The target was an archaeal protein of the HIT (histidine triad) family. Its site combined a hydrophobic patch with flanking polar loops.

Target sequence: MNDCIFCKIIEKQIPSTIIYEDTVVLGILDINPANKGHVLIIVKNHYPDTITTPEDEFVSVMAATKMIAKATITALGADAYNIIINNGKASGQVIPHLHVHIVPRFPDDGLHLEWPHKKYAEGEIDEIAGKIRGELE

Starting binder, an 86-residue helical miniprotein: SMSFSEQVQSMVDAAEAADDRGELPEEISDEAVDLGLAQLEKMAAAHGKTAEDLLSALGEDASPEEAEERMELLLRWIALWVMASQ

Predicted complex (target, then binder):
């Protein structure tokens, strides 16, 4: 897509620190890392999010993510990591082009991925489960 | 391959298109400015060019005020990348 900055990075019009590349994905270091070694795995074709990405390309993205996560934690001596995909603006997605975050984690690193808890009303959990199952059919 | 001037214009066109759709941040932090400037310097260096060459390319067919506006627009556009990890 002509006006997407990730597309420009993929096309090499904007420099990046590339750690992995194949025909489907580009793996780069984030320029504003949450922790050192923060990786972005970016699908090369422009798809806004997980649901819009073709299954075969999504599988390739996740396979690369798994392989690169192992390399990342080994290189940094980390034994914990987050794999995050933000899909949609409400989740924190800023660029509507599918990318996977790999964030190495360390004890006391100051990162907090915590959210408040919600409660179901009586019967609500079964109603919601039924709705979700109905969309899977 | 694209010349330096063509690549600069391609980036300005992309930033303008994103701005026309309301997709750029109206304000960016000092840190996002610094990171964006560093990326623009790396892009220029990849073509054997300097930051001064970038400013010259932005102002080639423009007033000084237009060149400044284009630079600010590019920085807002690159800030999307900086913000992707927030």
């Amino acid at each position: 897509m002509n006006d997407c900055i990730f597309c420009k990075i993929i096309e090499k019009q904007i420099p990046s620190t590339i750690i992995y590349e194949d025909t489907v994905v580009l793996g780069i270091l984030d320029i504003n890392p949450a922790n050192k070694g923060h990786v972005l795995i970016i699908v090369k074709n422009h798809y806004p999010d997980t649901i819009t990405t073709p299954e075969d390309e999504f599988v390739s993205v996740m396979a690369a993510t798994k392989m690169i996560a192992k390399a990342t934690i080994t290189a940094l001596g980390a034994d914990a990591y987050n794999i995050i995909i933000n899909n949609g603006k409400a989740s924190g997605q800023v660029i509507p082009h599918l990318h996977v975050h790999i964030v190495p984690r360390f004890p006391d690193d100051g990162l907090h991925l915590e959210w408040p808890h919600k409660k179901y009303a009586e019967g609500e959990i079964d109603e919601i489960a039924g709705k979700i199952r109905g969309e899977l059919e | 391959s694209m010349s330096f001037s063509e690549q600069v214009q391609s980036m300005v066109d992309a930033a303008e298109a994103a701005d026309d759709r309301g997709e750029l941040p109206e304000e960016i932090s000092d840190e996002a400015v610094d990171l964006g400037l560093a990326q623009l310097e790396k892009m220029a260096a990849a073509h054997g060019k300097t930051a001064e060459d970038l400013l010259s390319a932005l102002g080639e067919d423009a007033s000084p005020e237009e060149a400044e506006e284009r630079m600010e627009l590019l920085l807002r556009w690159i800030a999307l990348w900086v913000m992707a990890s927030q």

Binder helix 4 lay on the patch, with Trp81 among target Ile5, Phe6, Ile9, Ile14, Ile28 and Ile31. Helix 1 faced target Asp3, Lys8 and Gln13, and helix 2 faced Pro15, Ile31 and Asn32. All structures and effects described here are model predictions, untested by experiment. Each trial modified the incumbent, the best design up to that point, and substituted positions always belong to the binder.

## Trial 1

When phenylalanine in place of Lys42 and asparagine in place of Ser85 were modeled, the complex was destabilized. Phe42 still touched target Pro15, and Asn85 kept the hydrogen bond to the target Asn32 backbone while reaching His38. However, binder Gln39 lost target Ile31, and binder Trp81 lost target Ile14 and Ser16, which may explain the decline. Neither substitution was kept.

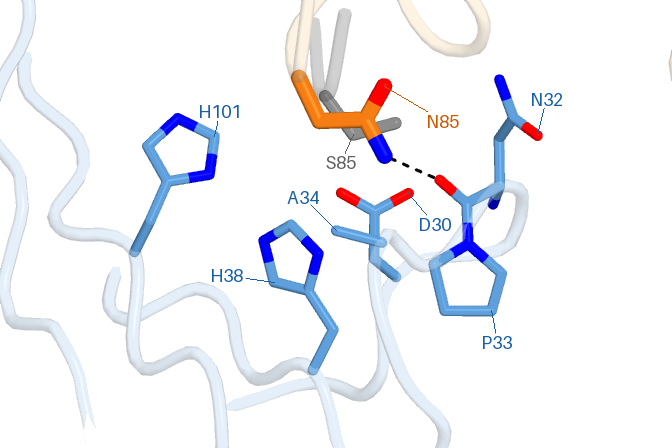
Asparagine (orange) in place of Ser85 (gray), with target residues including Asn32 and His38 in blue. Only one of the repeated predictions is pictured each time, with dashes for its possible hydrogen bonds; the text follows the consensus of the predictions, so the two can differ.

## Trial 2

Leucine in place of Gln39, with phenylalanine in place of Leu80, was predicted to destabilize the complex greatly. Gln39 had rested on target Ile31, and Leu80 on target Val94 and Ile95. The variant could not be placed reliably on the target, leaving the cause unknown, and was discarded.

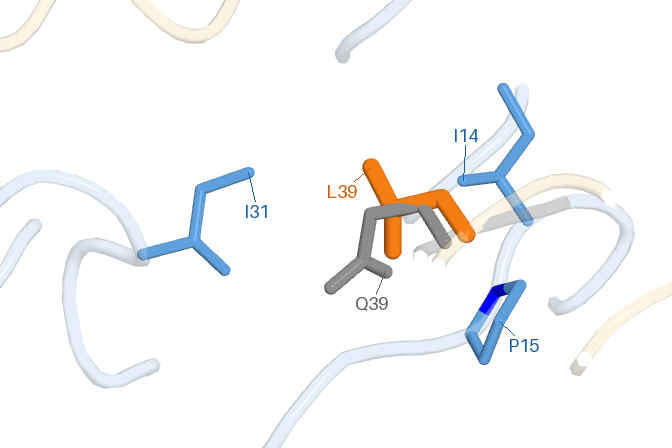
Leucine in place of Gln39, with target Ile14, Pro15 and Ile31.

## Trial 3

The predicted effect on affinity of tyrosine in place of Trp77 was beneficial. Tryptophan had hydrogen-bonded to the target Asp3 backbone and touched Ile5, Lys8 and Ile14. Tyrosine kept only Ile5 as a packing partner but bonded to the backbones of both Asp3 and Ile5. Its hydroxyl can both donate and accept hydrogen bonds, which plausibly outweighed the lost packing, including that of binder Trp81 on target Ile5. This variant became the incumbent.

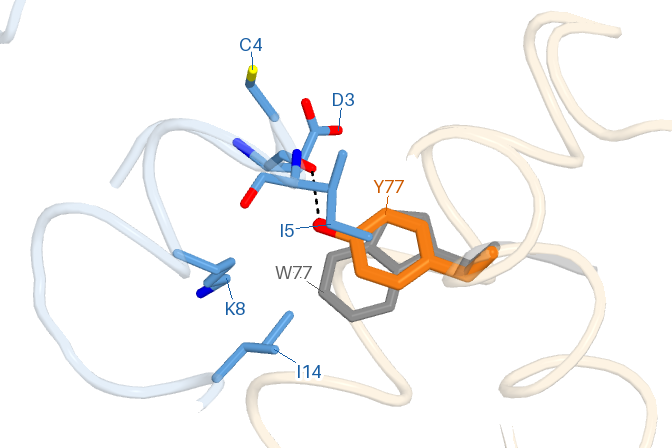
Tyrosine in place of Trp77, with target Asp3, Ile5, Lys8 and Ile14.

## Trial 4

Valine in place of Ala17 probably left the binder holding the target about as tightly. Both residues touched target Asp3, so the added carbons found no new partner. Binder Glu23 approached the like-charged Asp3, and binder Met2 lost target Gln13, without evident net cost. Alanine stayed.

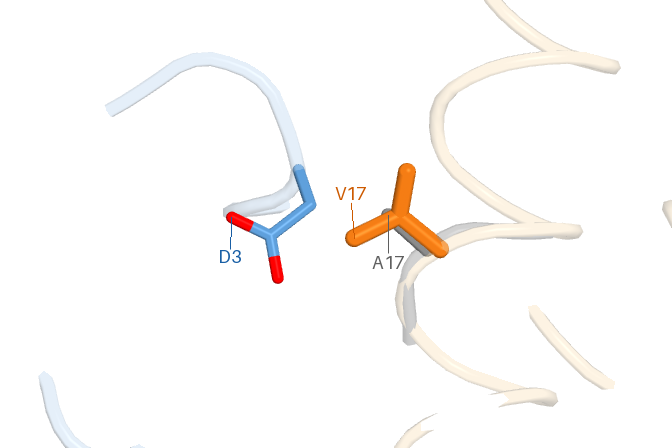
Valine in place of Ala17, with target Asp3.

## Trial 5

Glutamate in place of Ile78, with leucine in place of Met83, was computed to be highly unfavorable for binding. The original residues had been modeled against target Ile5 and Val94, respectively, and the variant had no dependable bound structure. A carboxylate beside the hydrophobic patch may be costly, but its effect was not isolated. The incumbent stood.

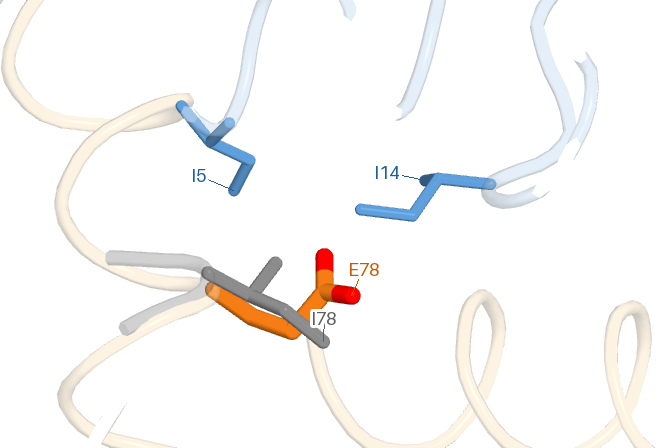
Glutamate in place of Ile78, with target Ile5 and Ile14.

## Trial 6

When phenylalanine in place of Gln39 and arginine in place of Glu72 were modeled, the complex was strongly destabilized. Position 39 shifted from target Ile31 to Ile14 and Pro15, while binder Lys42 lost Pro15 and binder Trp81 exchanged Ile14 for Ile5. The ring may have displaced its neighbors. Position 72 made no stable target contact in either form, though its charge reversal could have mattered indirectly. Both were dropped.

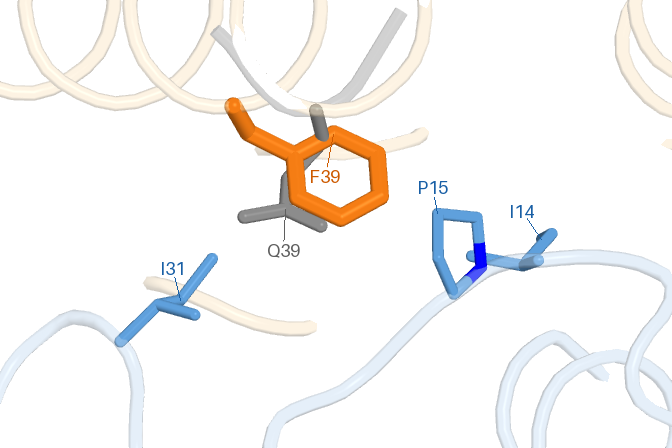
Phenylalanine in place of Gln39, with target Ile14, Pro15 and Ile31.

## Trial 7

The computed outcome of valine in place of Ala14 was a less stable complex. Valine added target Lys8 to alanine's contact with Asp3, but binder Ser10 lost its hydrogen bond to Lys8, binder Ala17 left Asp3, and binder Glu23 approached that acid. Branching close to the backbone may have unsettled helix 1, although the contacts identified no single cause. Valine was not retained.

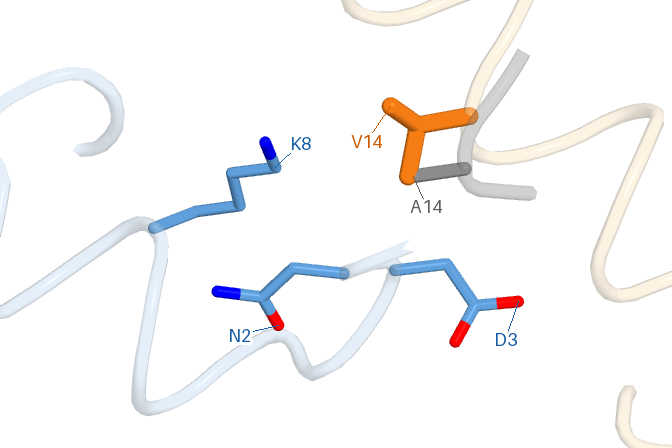
Valine in place of Ala14, with target Asn2, Asp3 and Lys8.

## Trial 8

The expected effect on affinity of histidine in place of Ala14, with asparagine in place of Ala84, was strongly detrimental. Ala14 had touched target Asp3, and the Ala84 backbone had bonded to target His101. No trustworthy complex emerged, so neither substitution could be singled out. Both alanines remained.

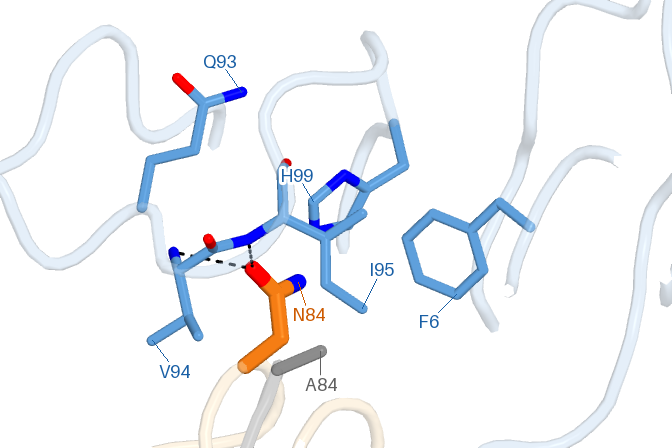
Asparagine in place of Ala84, with target Phe6, Val94, Ile95 and His99.

## Trial 9

Phenylalanine in place of Leu35, with methionine in place of Trp81, probably left the binder attached much less tightly. Position 35 moved from target Asn32 to Ile31. Met81 reached target Ile5 but lost Phe6, Ser16 and Ile28, and binder Gln39 and Met43 also lost contacts. A thin, flexible chain may fill the patch less well than a broad indole, though Phe35 could have contributed. The pair was rejected.

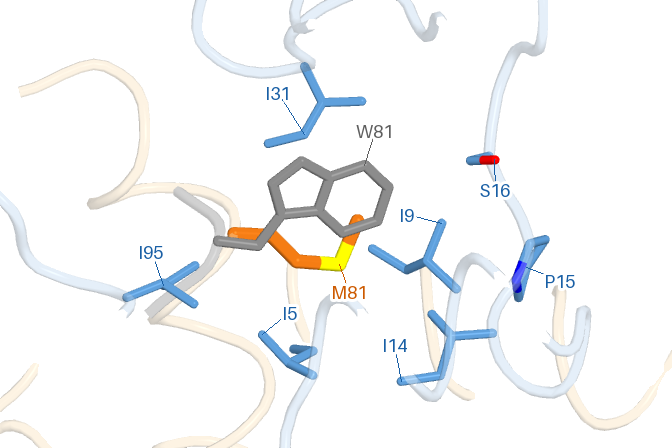
Methionine in place of Trp81, with target Ile5, Ile9, Ile14, Ser16 and Ile31.

## Trial 10

Tryptophan in place of Ala14, with methionine in place of Ala46, was predicted to be favorable for binding. Trp14 extended beyond target Asp3 to Lys8, Gln13 and Ile14, while binder Met2, Ser10 and Met11 lost their contacts with those residues. Met46 reached target Pro15, whose nonpolar ring suits such a side chain, where alanine had made no lasting contact. Either could have supplied the gain, and both were carried forward.

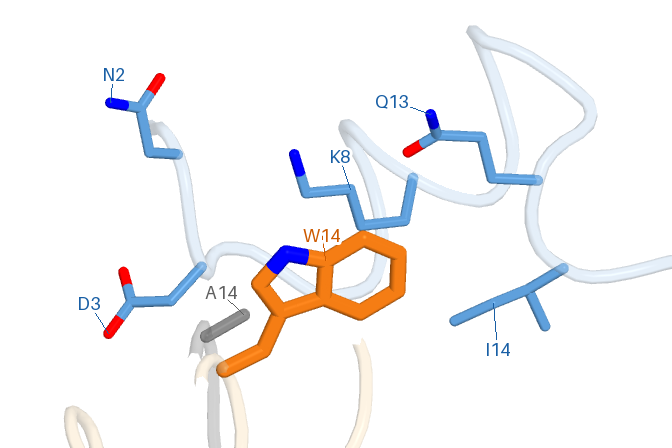
Tryptophan in place of Ala14, with target Asp3, Lys8, Gln13 and Ile14.

## Trial 11

When leucine in place of Ala18 and leucine in place of Met43 were modeled, the complex was stabilized. Leu18 packed against target Asp3, which alanine had only grazed, and Leu43 preserved the contact with target Pro15. Fuller packing at 18 or a less flexible chain at 43 might account for the improvement. Both entered the incumbent.

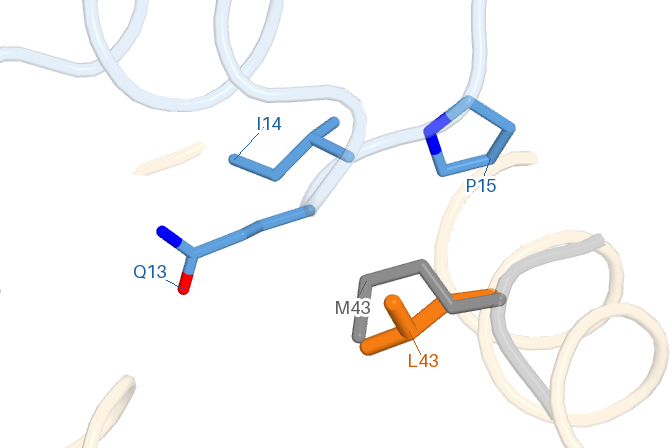
Leucine in place of Met43, with target Gln13, Ile14 and Pro15.

## Trial 12

Tyrosine in place of Val82 was predicted to destabilize the complex severely. Like valine, it packed against target Asn32 and bonded to it through the binder backbone, but binder Leu35 lost that partner. Crowding by the ring is possible, although the contacts hardly explained so large an effect. Valine stayed.

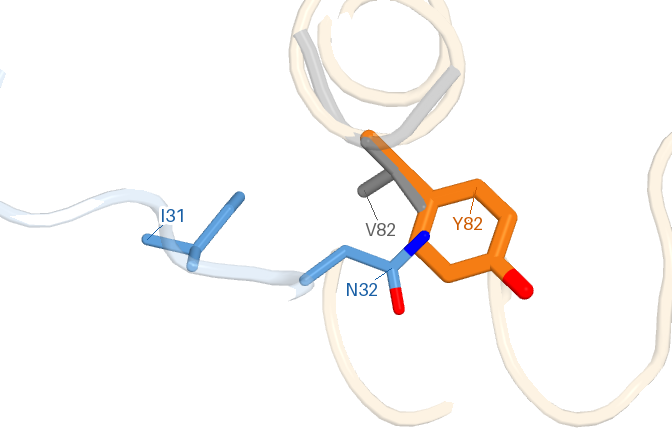
Tyrosine in place of Val82, with target Ile31 and Asn32.

## Trial 13

Essentially no effect on affinity was expected from valine in place of Leu35. The shorter chain touched target Ile31 instead of Asn32. Leucine's contact with Asn32 thus seemed replaceable, making its loss an unlikely sole cause of the previous result. Leucine was kept.

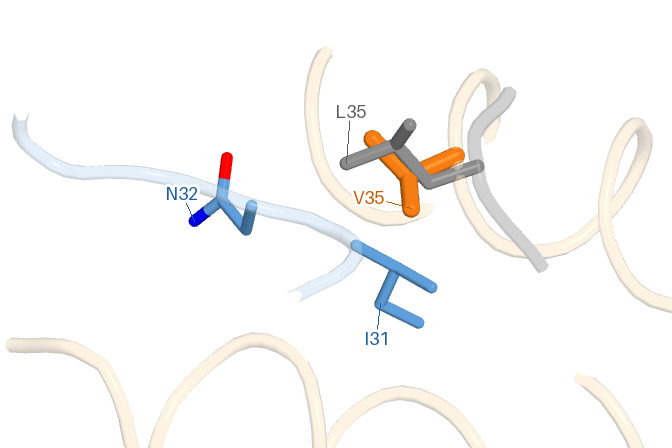
Valine in place of Leu35, with target Ile31 and Asn32.

## Trial 14

With isoleucine in place of Gln39, the binder probably held the target about as tightly as before. In this incumbent, glutamine hydrogen-bonded to the target Pro15 backbone, whereas isoleucine packed against Pro15 and Ile31. The nonpolar contacts apparently offset the lost bond. Glutamine remained.

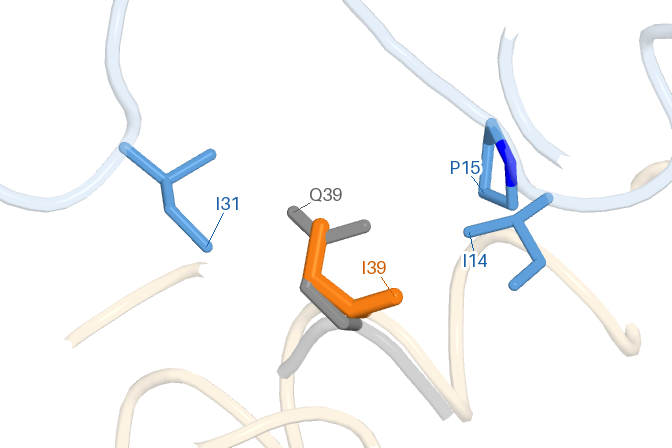
Isoleucine in place of Gln39, with target Ile14, Pro15 and Ile31.

## Trial 15

Alanine in place of Trp14 was computed to be roughly neutral for binding. It gave up a hydrogen bond to the target Asn2 backbone and packing on Lys8 and Gln13, retaining only Asp3. In apparent compensation, binder Gln7, Ser10 and Met11 regained target Gln13, Lys8 and Ile14, respectively. This suggested that Met46 had supplied the gain in trial 10, although the background had since changed. Tryptophan was retained.

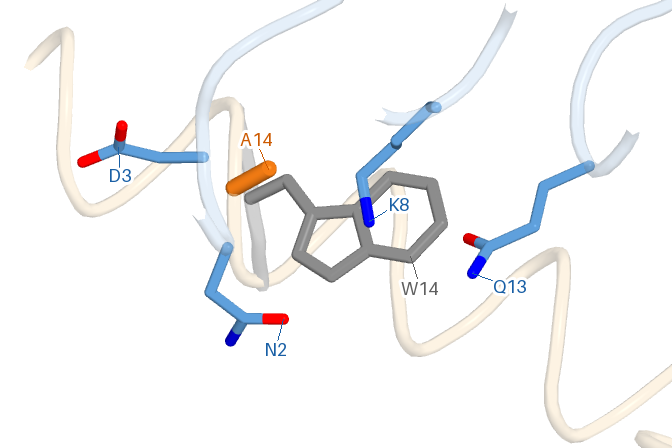
Alanine in place of Trp14, with target Asn2, Asp3, Lys8 and Gln13.

## Trial 16

When serine in place of Glu31 and tryptophan in place of Tyr77 were modeled, the complex was greatly destabilized. Ser31 lost glutamate's marginal contact with target Asn32. Trp77 recovered packing on target Lys8 and Ile14 but forfeited the bond to the Ile5 backbone. This agreed with trial 3 in favoring the hydrogen bond over extra packing, though serine, a poorer helix former, may have added to the loss. Neither was adopted.

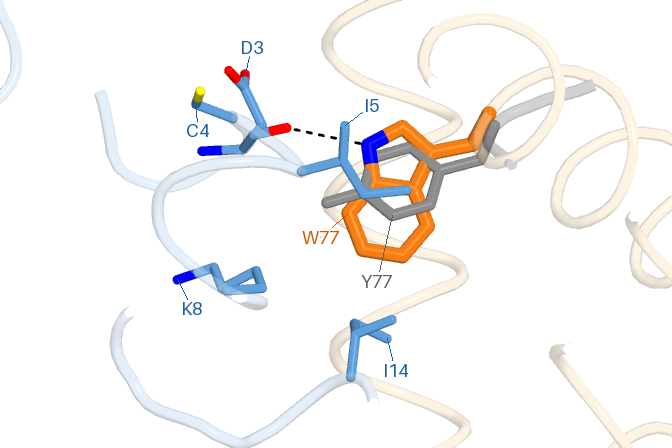
Tryptophan in place of Tyr77, with target Asp3, Ile5, Lys8 and Ile14.

## Trial 17

The predicted outcome of proline in place of Leu18, with methionine in place of Leu80, was a far less stable complex. The leucines had touched target Asp3 and Ile95, respectively, and the variant's placement was too uncertain to interpret. Proline may have disrupted helix 1, but the methionine's role was unresolved. The incumbent stood.

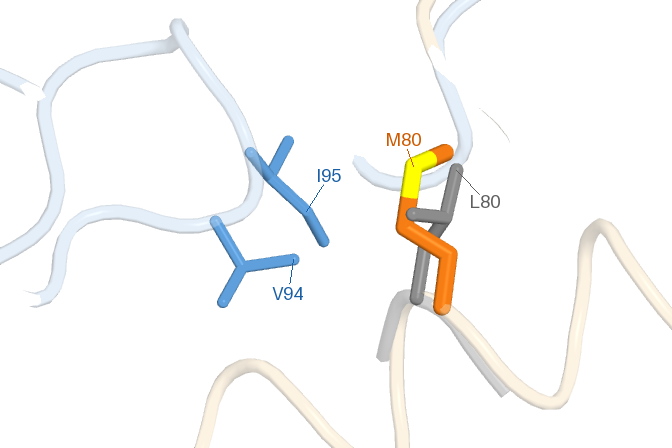
Methionine in place of Leu80, with target Val94 and Ile95.

## Final design and target preferences

The best design came from trial 11 and carried Trp14, Leu18, Leu43, Met46 and Tyr77. It was predicted to bind far better than the starting design, with a confidently modeled interface.

Final sequence: SMSFSEQVQSMVDWAEALDDRGELPEEISDEAVDLGLAQLEKLAAMHGKTAEDLLSALGEDASPEEAEERMELLLRYIALWVMASQ

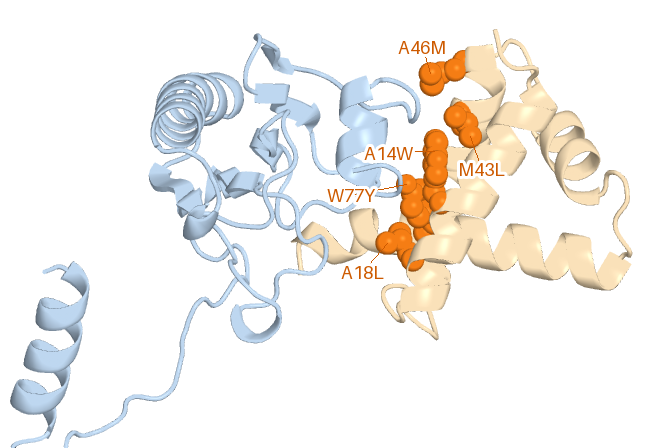
The final complex, with the target pale blue, the binder pale orange and the substituted side chains as orange spheres.

The predictions favored an interface centered on binder helix 4. Its Trp81 covered the hydrophobic patch, Tyr77 bonded to the target Asp3 and Ile5 backbones, and nonpolar Leu80 and Met83 met target Ile95 and Val94. Compact Val82 and Ala84, together with Ser85, supplied hydrogen bonds to target Asn32 and His101. Around target Pro15, the favored designs placed aliphatic chains at binder positions 43 and 46, beside Lys42. At target Asp3, they combined packing by binder Leu18 with a salt bridge from binder Arg21.

The models tolerated alanine or tryptophan at binder position 14, alanine or valine at 17, leucine or valine at 35, and glutamine or isoleucine at 39. They disfavored valine at 14, tyrosine at 82, and tryptophan relative to tyrosine at 77. Paired substitutions gave less certain warnings against replacing Trp81, placing a charge at 78, introducing proline into helix 1, and adding aromatic rings at 35, 39, 42 or 80.